Tuning a minibinder against CymR

The starting design was a helical minibinder of 73 residues that had no reliably predicted position on its target, the bacterial HTH-type transcriptional regulator CymR. All structures and binding effects described here came from computation, not from laboratory tests.

Target sequence: MKLSTKGRYGLRAMIELAQSTEEGPITIHSIASRQDIPERYLEQLMAPLRRAGLVKSVRGFQGGYILVKNAEDITAGDIIRALEGPIAPVECVSEVSPEACERSEHCVTRDLWIKMRDSIAEVLDAYSLADLAGKTPRTAAREAFRYKL

Starting binder: GPAAEALASLSPEDFREFISALVDAYREFERGGDLDEILDARLARFGLSPDTNMDVFMAFTKEIAERIQRENQ

In silico complex, binder last:
Amino acid sequence: MKLSTKGRYGLRAMIELAQSTEEGPITIHSIASRQDIPERYLEQLMAPLRRAGLVKSVRGFQGGYILVKNAEDITAGDIIRALEGPIAPVECVSEVSPEACERSEHCVTRDLWIKMRDSIAEVLDAYSLADLAGKTPRTAAREAFRYKL
Amino acid sequence: GPAAEALASLSPEDFREFISALVDAYREFERGGDLDEILDARLARFGLSPDTNMDVFMAFTKEIAERIQRENQ
């Protein structure tokens, strides 16, 4: 697993949703402006989060995104798996297909990679989205301007 | 950081080419594709690491928007 910028920006988007004091859906524009992310890139991040059942979209004038479950019931691991795929320091110890590597000499070190995988998963699954949102200062809304991006 | 050092070493001409590469990356993204992959391909020649490319892009979104606006006049 490589922790990519998708994971970092996706976590920030989820924290923004958890920190919102508004009842009801939060617009893509509001999330994007507060996190300083182009709206189209944010939509690229929201698609896998929606497919994982972490957010849902609501259409209409008051549309936007909401969390599907309470922030205390969502882990950082849930978010990372939605955005980056199964936790796997190397492919042969993926959480989904732990028996996938039959051709690699890395099989002799497989126990090391399993311990690394489990340690990463333990850390990520120990933090709820509510924990992360409570530790993150709220991002100030940007002054009224828009990037055309 | 390493990205800031790489960008600070660019000549004025190379910096203009860097901004053009970001604009081109965004335009390619608008036509479809994965922005992370597009940035990795288009920014490789500037000595930037793939793990910083999105952060670099985000730091210059204003400059990208301004360039696109001028080009649309």

Each mutant was built on the best design so far, called the baseline, and compared with it. Substitutions always refer to the binder.

The first mutant, M54->F/K62->F, put two aromatic rings on helix 4, where no contacts could yet be assigned. Predicted binding was weaker. The extra hydrophobic surface gave the binder no definite position, and the start remained the baseline.

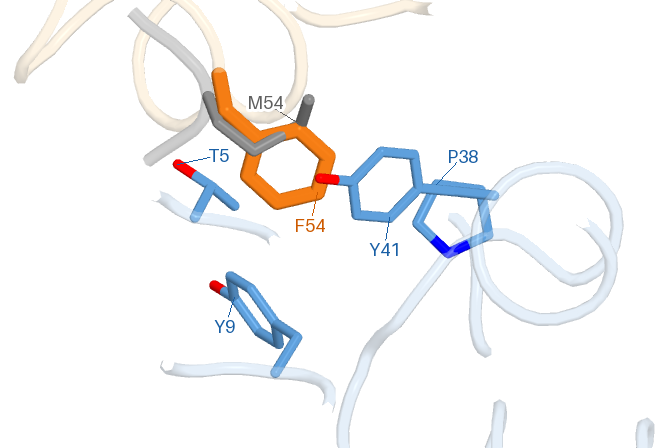
M54->F near target T5, Y9, P38 and Y41, with the old side chain gray, the new one orange and target residues blue. Each close-up shows one of several predicted models, with close polar atoms joined by dashes; some don't hold up in repeat predictions, and the text doesn't count them.

E30->Y/D36->L replaced acids on helices 2 and 3, neither with a known partner. The modelled interface deteriorated. Placement was still uncertain, so contacts offered no explanation.

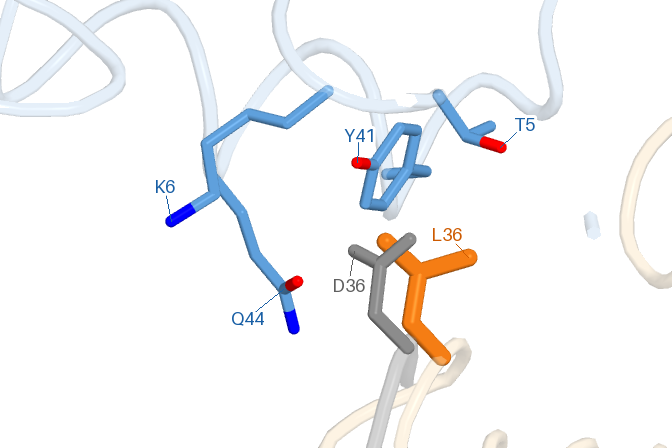
D36->L with target T5, K6, Y41 and Q44.

F29->L/D34->P changed a ring on helix 2 and an acid in the following loop, again without assigned contacts. This mutant was predicted to bind more tightly and became the baseline. It settled into a definite position, with L29 against target P38 and R40 and P34 grazing target Q44. Leucine may have fitted better than the ring, or proline may have stiffened the loop; the pair could not be separated.

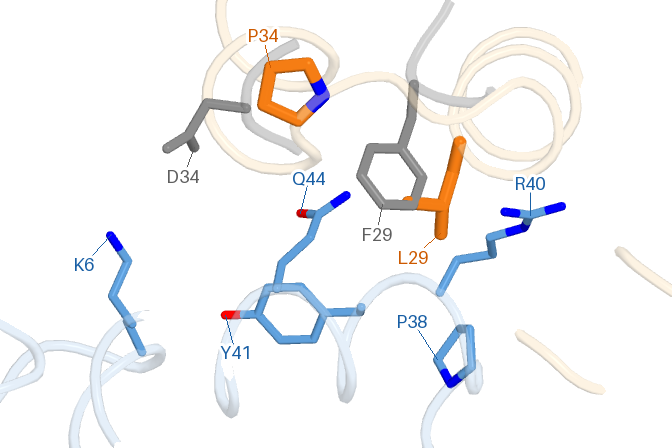
F29->L/D34->P with target K6, P38, R40, Y41 and Q44.

Next came L35->V/D55->N. On helix 3, L35 had rested on target Y41 and made a backbone hydrogen bond to target Q44, while D55 on helix 4 formed a salt bridge with target R8. Predicted binding was much weaker, and the binder lost its placement. A shorter hydrophobic side chain or the missing charge could have been responsible.

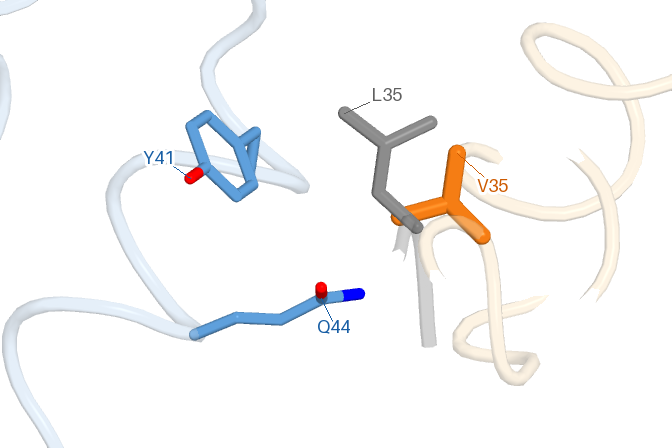
L35->V with target Y41 and Q44.

L29->F/D51->F restored the ring at the contact with target P38 and R40, and added another on helix 4, where D51 lay against target T5. The modelled interface deteriorated sharply, leaving no dependable arrangement. Either ring may have been too bulky.

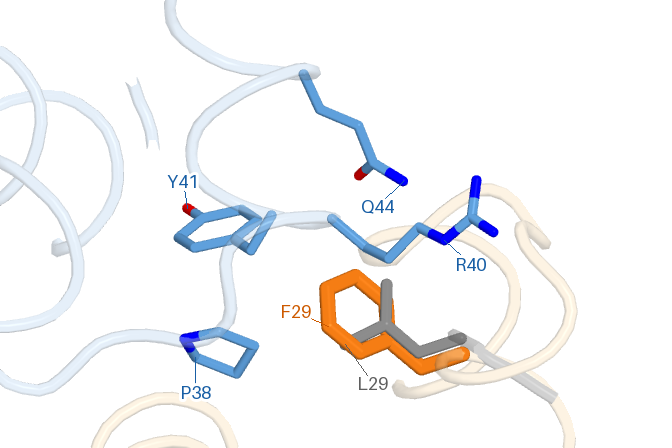
L29->F with target P38, R40, Y41 and Q44.

E30->D/L35->I shortened an acid whose backbone hydrogen bonded to target R40 and reshaped the side chain on target Y41. The result was expected to be a weaker binder, and its position was unresolved. Both new residues favor helices less than the old ones, which might have disturbed the backbone contacts.

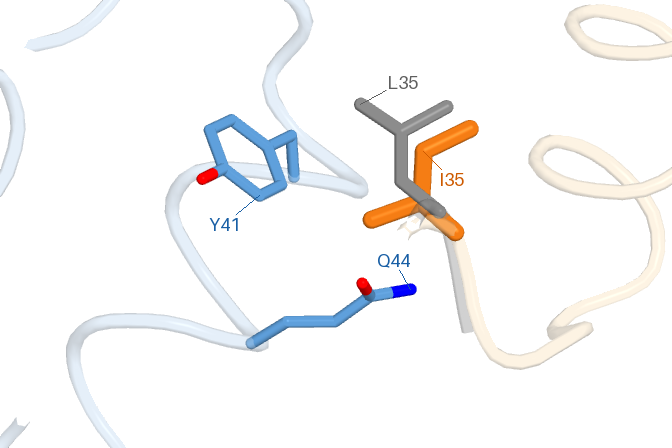
L35->I with target Y41 and Q44.

L35->V was then made alone, at the residue touching target Y41 and Q44. It was predicted to bind far more weakly, with no settled placement. Valine was thus sufficient to do the damage seen with L35->V/D55->N, probably because it is shorter than leucine and branches close to the backbone.

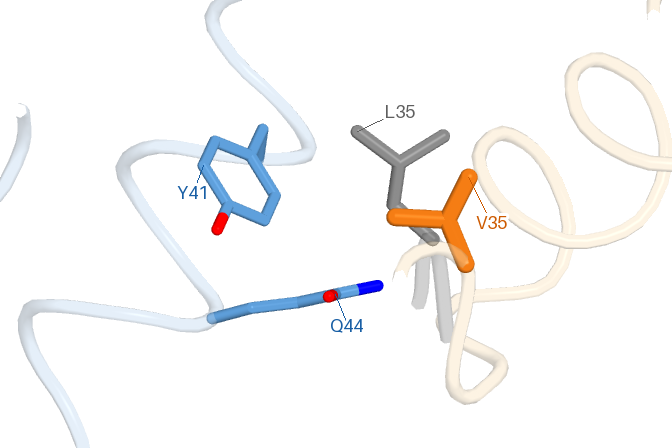
L35->V with target Y41 and Q44.

D55->R/M58->Y reversed the charge paired with target R8 and replaced a helix 4 methionine nestled among target Y9, I37, P38 and Y41. Predicted binding became much weaker, and the docking uncertain. Two arginines would be expected to repel, and a rigid ring might not fit where flexible methionine had.

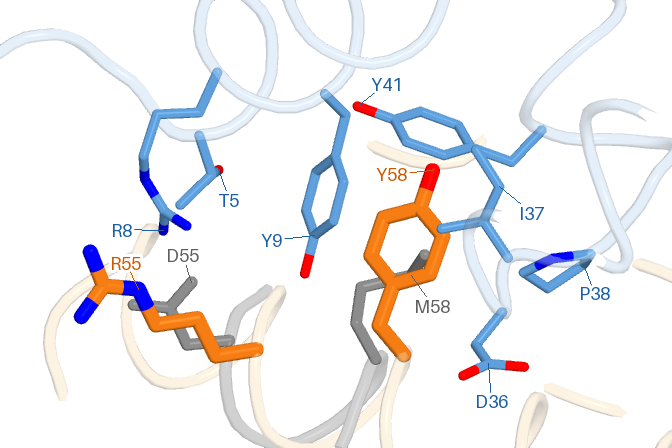
D55->R/M58->Y with target T5, R8, Y9, D36, I37, P38 and Y41.

L35->Y offered a larger, aromatic side chain in place of the leucine on target Y41. The modelled interface deteriorated and no longer had a clear geometry. Taken with the valine and isoleucine mutants, this suggested that leucine's particular shape mattered.

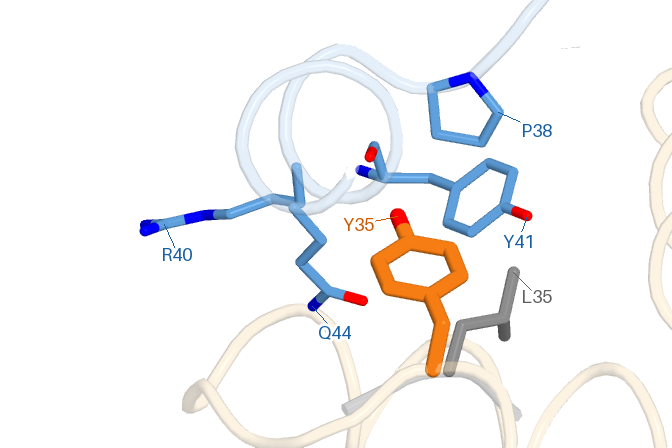
L35->Y with target P38, R40, Y41 and Q44.

L29->Q/D36->I made the contact with target P38 and R40 polar and removed the salt bridge from binder D36 to target K6. This mutant was expected to be a far weaker binder and could not be placed reliably. Each substitution plausibly mismatched the chemistry of its partner.

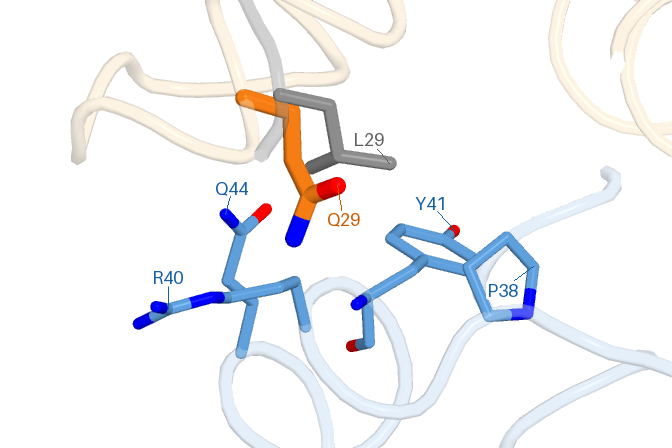
L29->Q with target P38, R40, Y41 and Q44.

D36->E lengthened that same acid, the partner of target K6, by one carbon. Predicted binding was stronger, and the substitution was kept. E36 gave up the salt bridge to lie against target Y41 and hydrogen bond with it. Elsewhere, binder M54 lost contact with target Y41, and binder M58 with target I37. The longer reach apparently outweighed these losses.

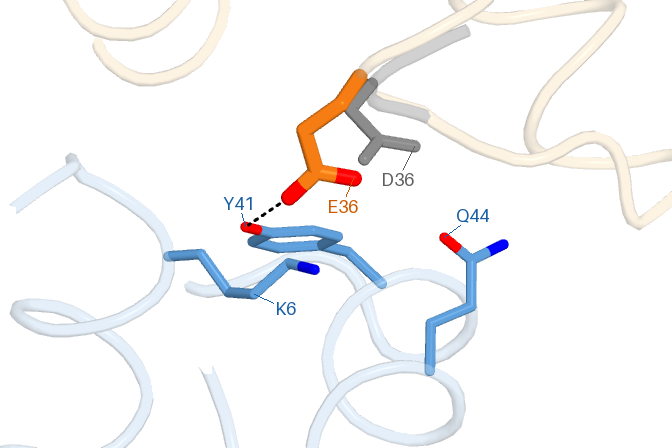
D36->E with target K6, Y41 and Q44.

L29->N/E36->M altered two residues that now touched target Y41, the leucine also covering target P38 and R40. The modelled interface deteriorated badly and had no definite arrangement. Asparagine probably packed poorly, and methionine could not reproduce the acid's hydrogen bond.

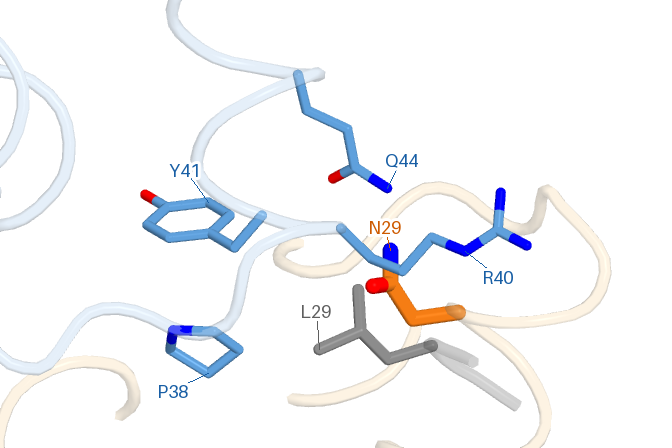
L29->N with target P38, R40, Y41 and Q44.

L29->D/F57->L put a charge at the contact with target P38, R40 and Y41, and shrank a helix 4 ring that only brushed target P38. The mutant was predicted to bind much more weakly, its position undetermined. Any attraction between aspartate and target R40 seemingly failed to compensate for the hydrophobic bulk removed.

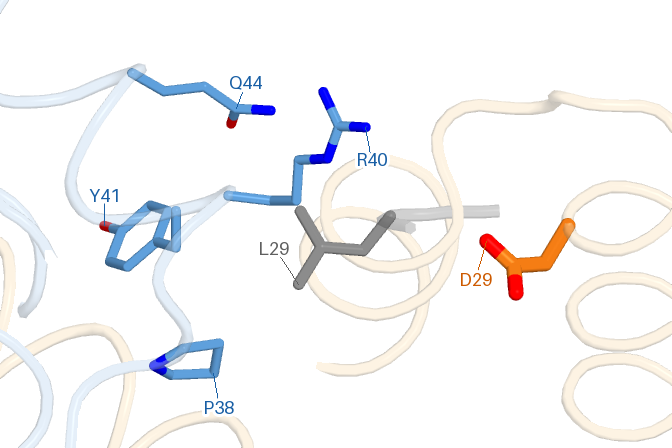
L29->D with target P38, R40, Y41 and Q44.

F15->A/T61->S trimmed a helix 2 residue with no consistent target contact and a helix 4 residue resting on target P38. The modelled interface improved, making this the baseline. A15 stayed clear of the target, S61 touched target P38 only lightly, and binder M54 regained target Y41. The helices may have shifted slightly, but neither substitution could be credited alone.

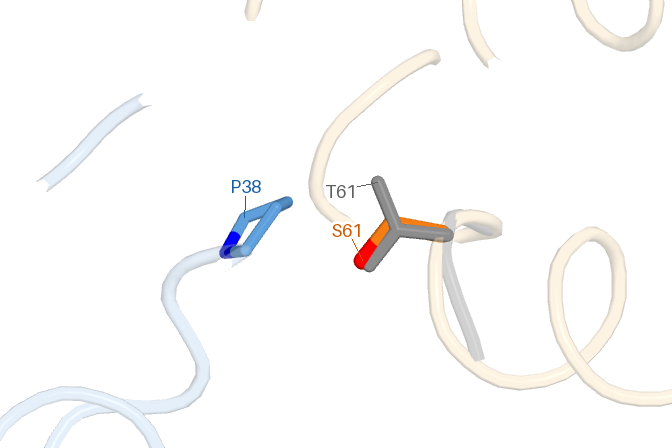
T61->S with target P38.

F57->L by itself changed the ring at the fringe of target P38. Predicted binding was far weaker, and the placement dissolved. So slight a contact did not explain this; F57 may have supported the binder's own fold. It also meant that aspartate need not have caused the earlier L29->D/F57->L result.

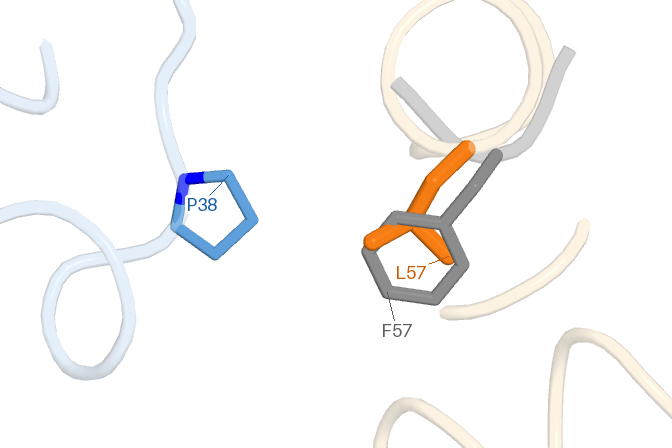
F57->L with target P38.

G32->V/P34->Y enlarged two loop residues that each skimmed target Q44. A much weaker binder was expected, and no clear docking emerged. Glycine and proline have unusual backbone preferences, so the turn may have depended on one or both.

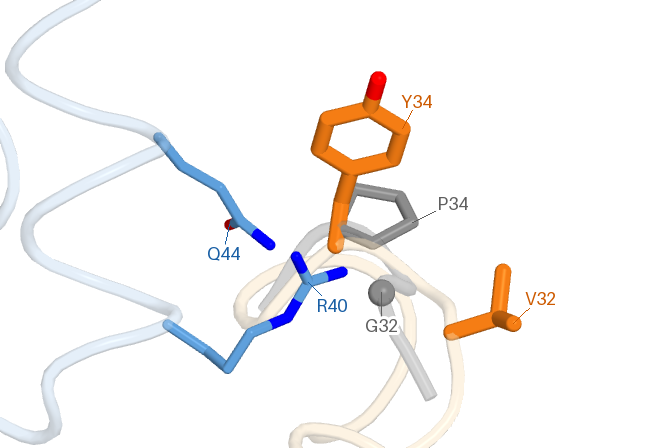
G32->V/P34->Y with target R40 and Q44.

L29->F/D51->E returned the ring to the contact with target P38, R40 and Y41, and lengthened an acid that now paired with target K2 as well as touching target T5. The modelled interface deteriorated greatly and lost its defined position. Phenylalanine at 29 had never appeared in a well-placed design, which suggested crowding, although both reversions had also changed D51.

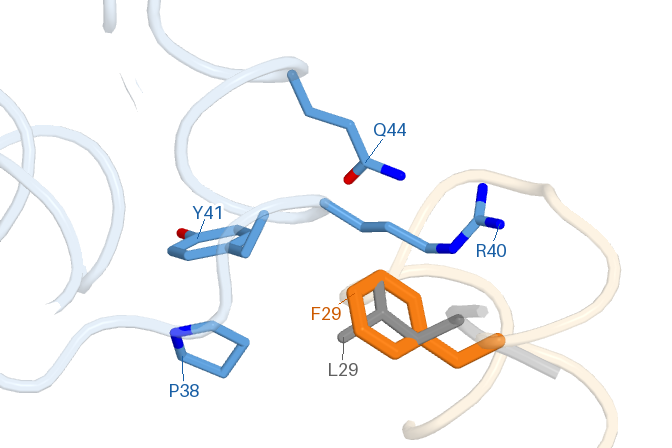
L29->F with target P38, R40, Y41 and Q44.

A25->S/M54->L changed a helix 2 residue without a steady target partner and the methionine lying on target T5 and Y41. This mutant was predicted to bind more tightly and was carried forward. S25 still had no steady partner, whereas L54 kept both contacts and added target K6. Binder E36 stopped packing against target Y41 but formed a salt bridge with target K6, and binder D51 gained contact with target S4 and a hydrogen bond to the backbone of target T5. Branched leucine may have seated helix 4 more snugly, though a role for serine was not excluded.

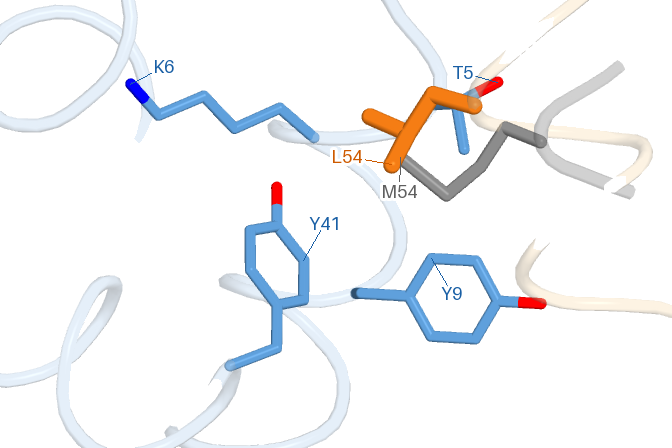
M54->L with target T5, K6, Y9 and Y41.

F57->L was made on this baseline too, where the ring still just reached target P38. Once more, predicted binding was much weaker and the position indefinite, consistent with a structural role for phenylalanine.

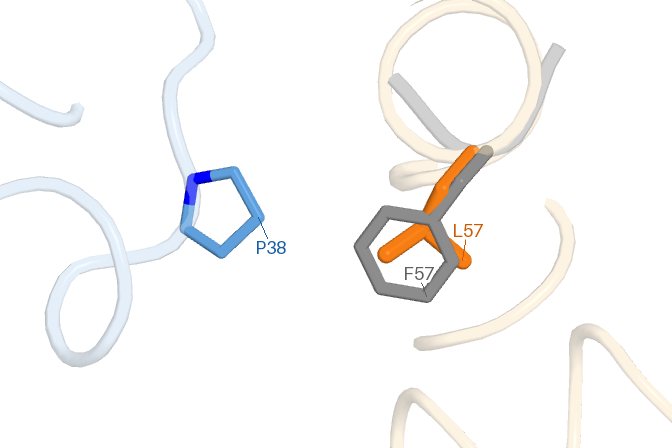
F57->L with target P38.

The best design overall was therefore the A25->S/M54->L mutant, which also carried F15->A, F29->L, D34->P, D36->E and T61->S. Its predicted binding was far stronger than that of the start, and its interface was modelled with confidence.

Final binder: GPAAEALASLSPEDAREFISALVDSYRELERGGPLEEILDARLARFGLSPDTNLDVFMAFSKEIAERIQRENQ

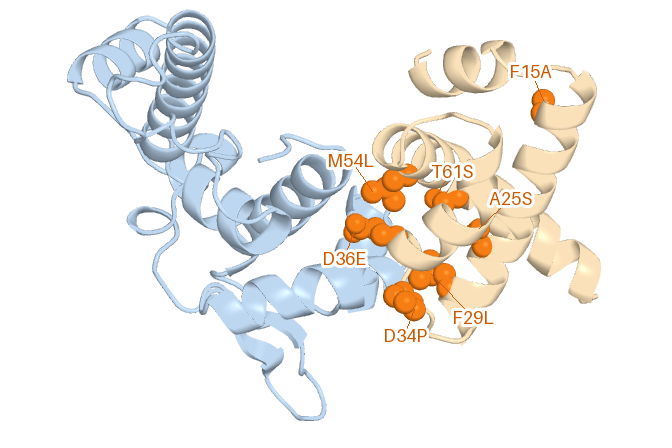
The final complex, with the target pale blue, the binder pale orange and side chains that differ from the start as orange spheres.

The predictions favored a binder that covered target P38 and Y41 with medium-sized hydrophobic side chains: leucine at binder positions 29, 35 and 54, and methionine at 58, which also reached target Y9 and I37. Binder Y26 and a small S61 completed the packing on target P38. Around this patch they favored acids, with binder E36 meeting target K6 and Y41, D55 pairing with target R8, and D51 hydrogen bonding to target T5. Backbone hydrogen bonds from binder E30 to target R40, and from binder G33 and L35 to target Q44, argued for preserving the turn that held G32 and P34.

The clearest substitutions to avoid in the binder were valine or tyrosine at 35 and leucine at 57, each tested alone. On the less certain evidence of paired substitutions, the predictions also disfavored polar or aromatic residues at 29, loss of the acids at 36 and 55, rings at 51 and 58, and bulky residues in the turn.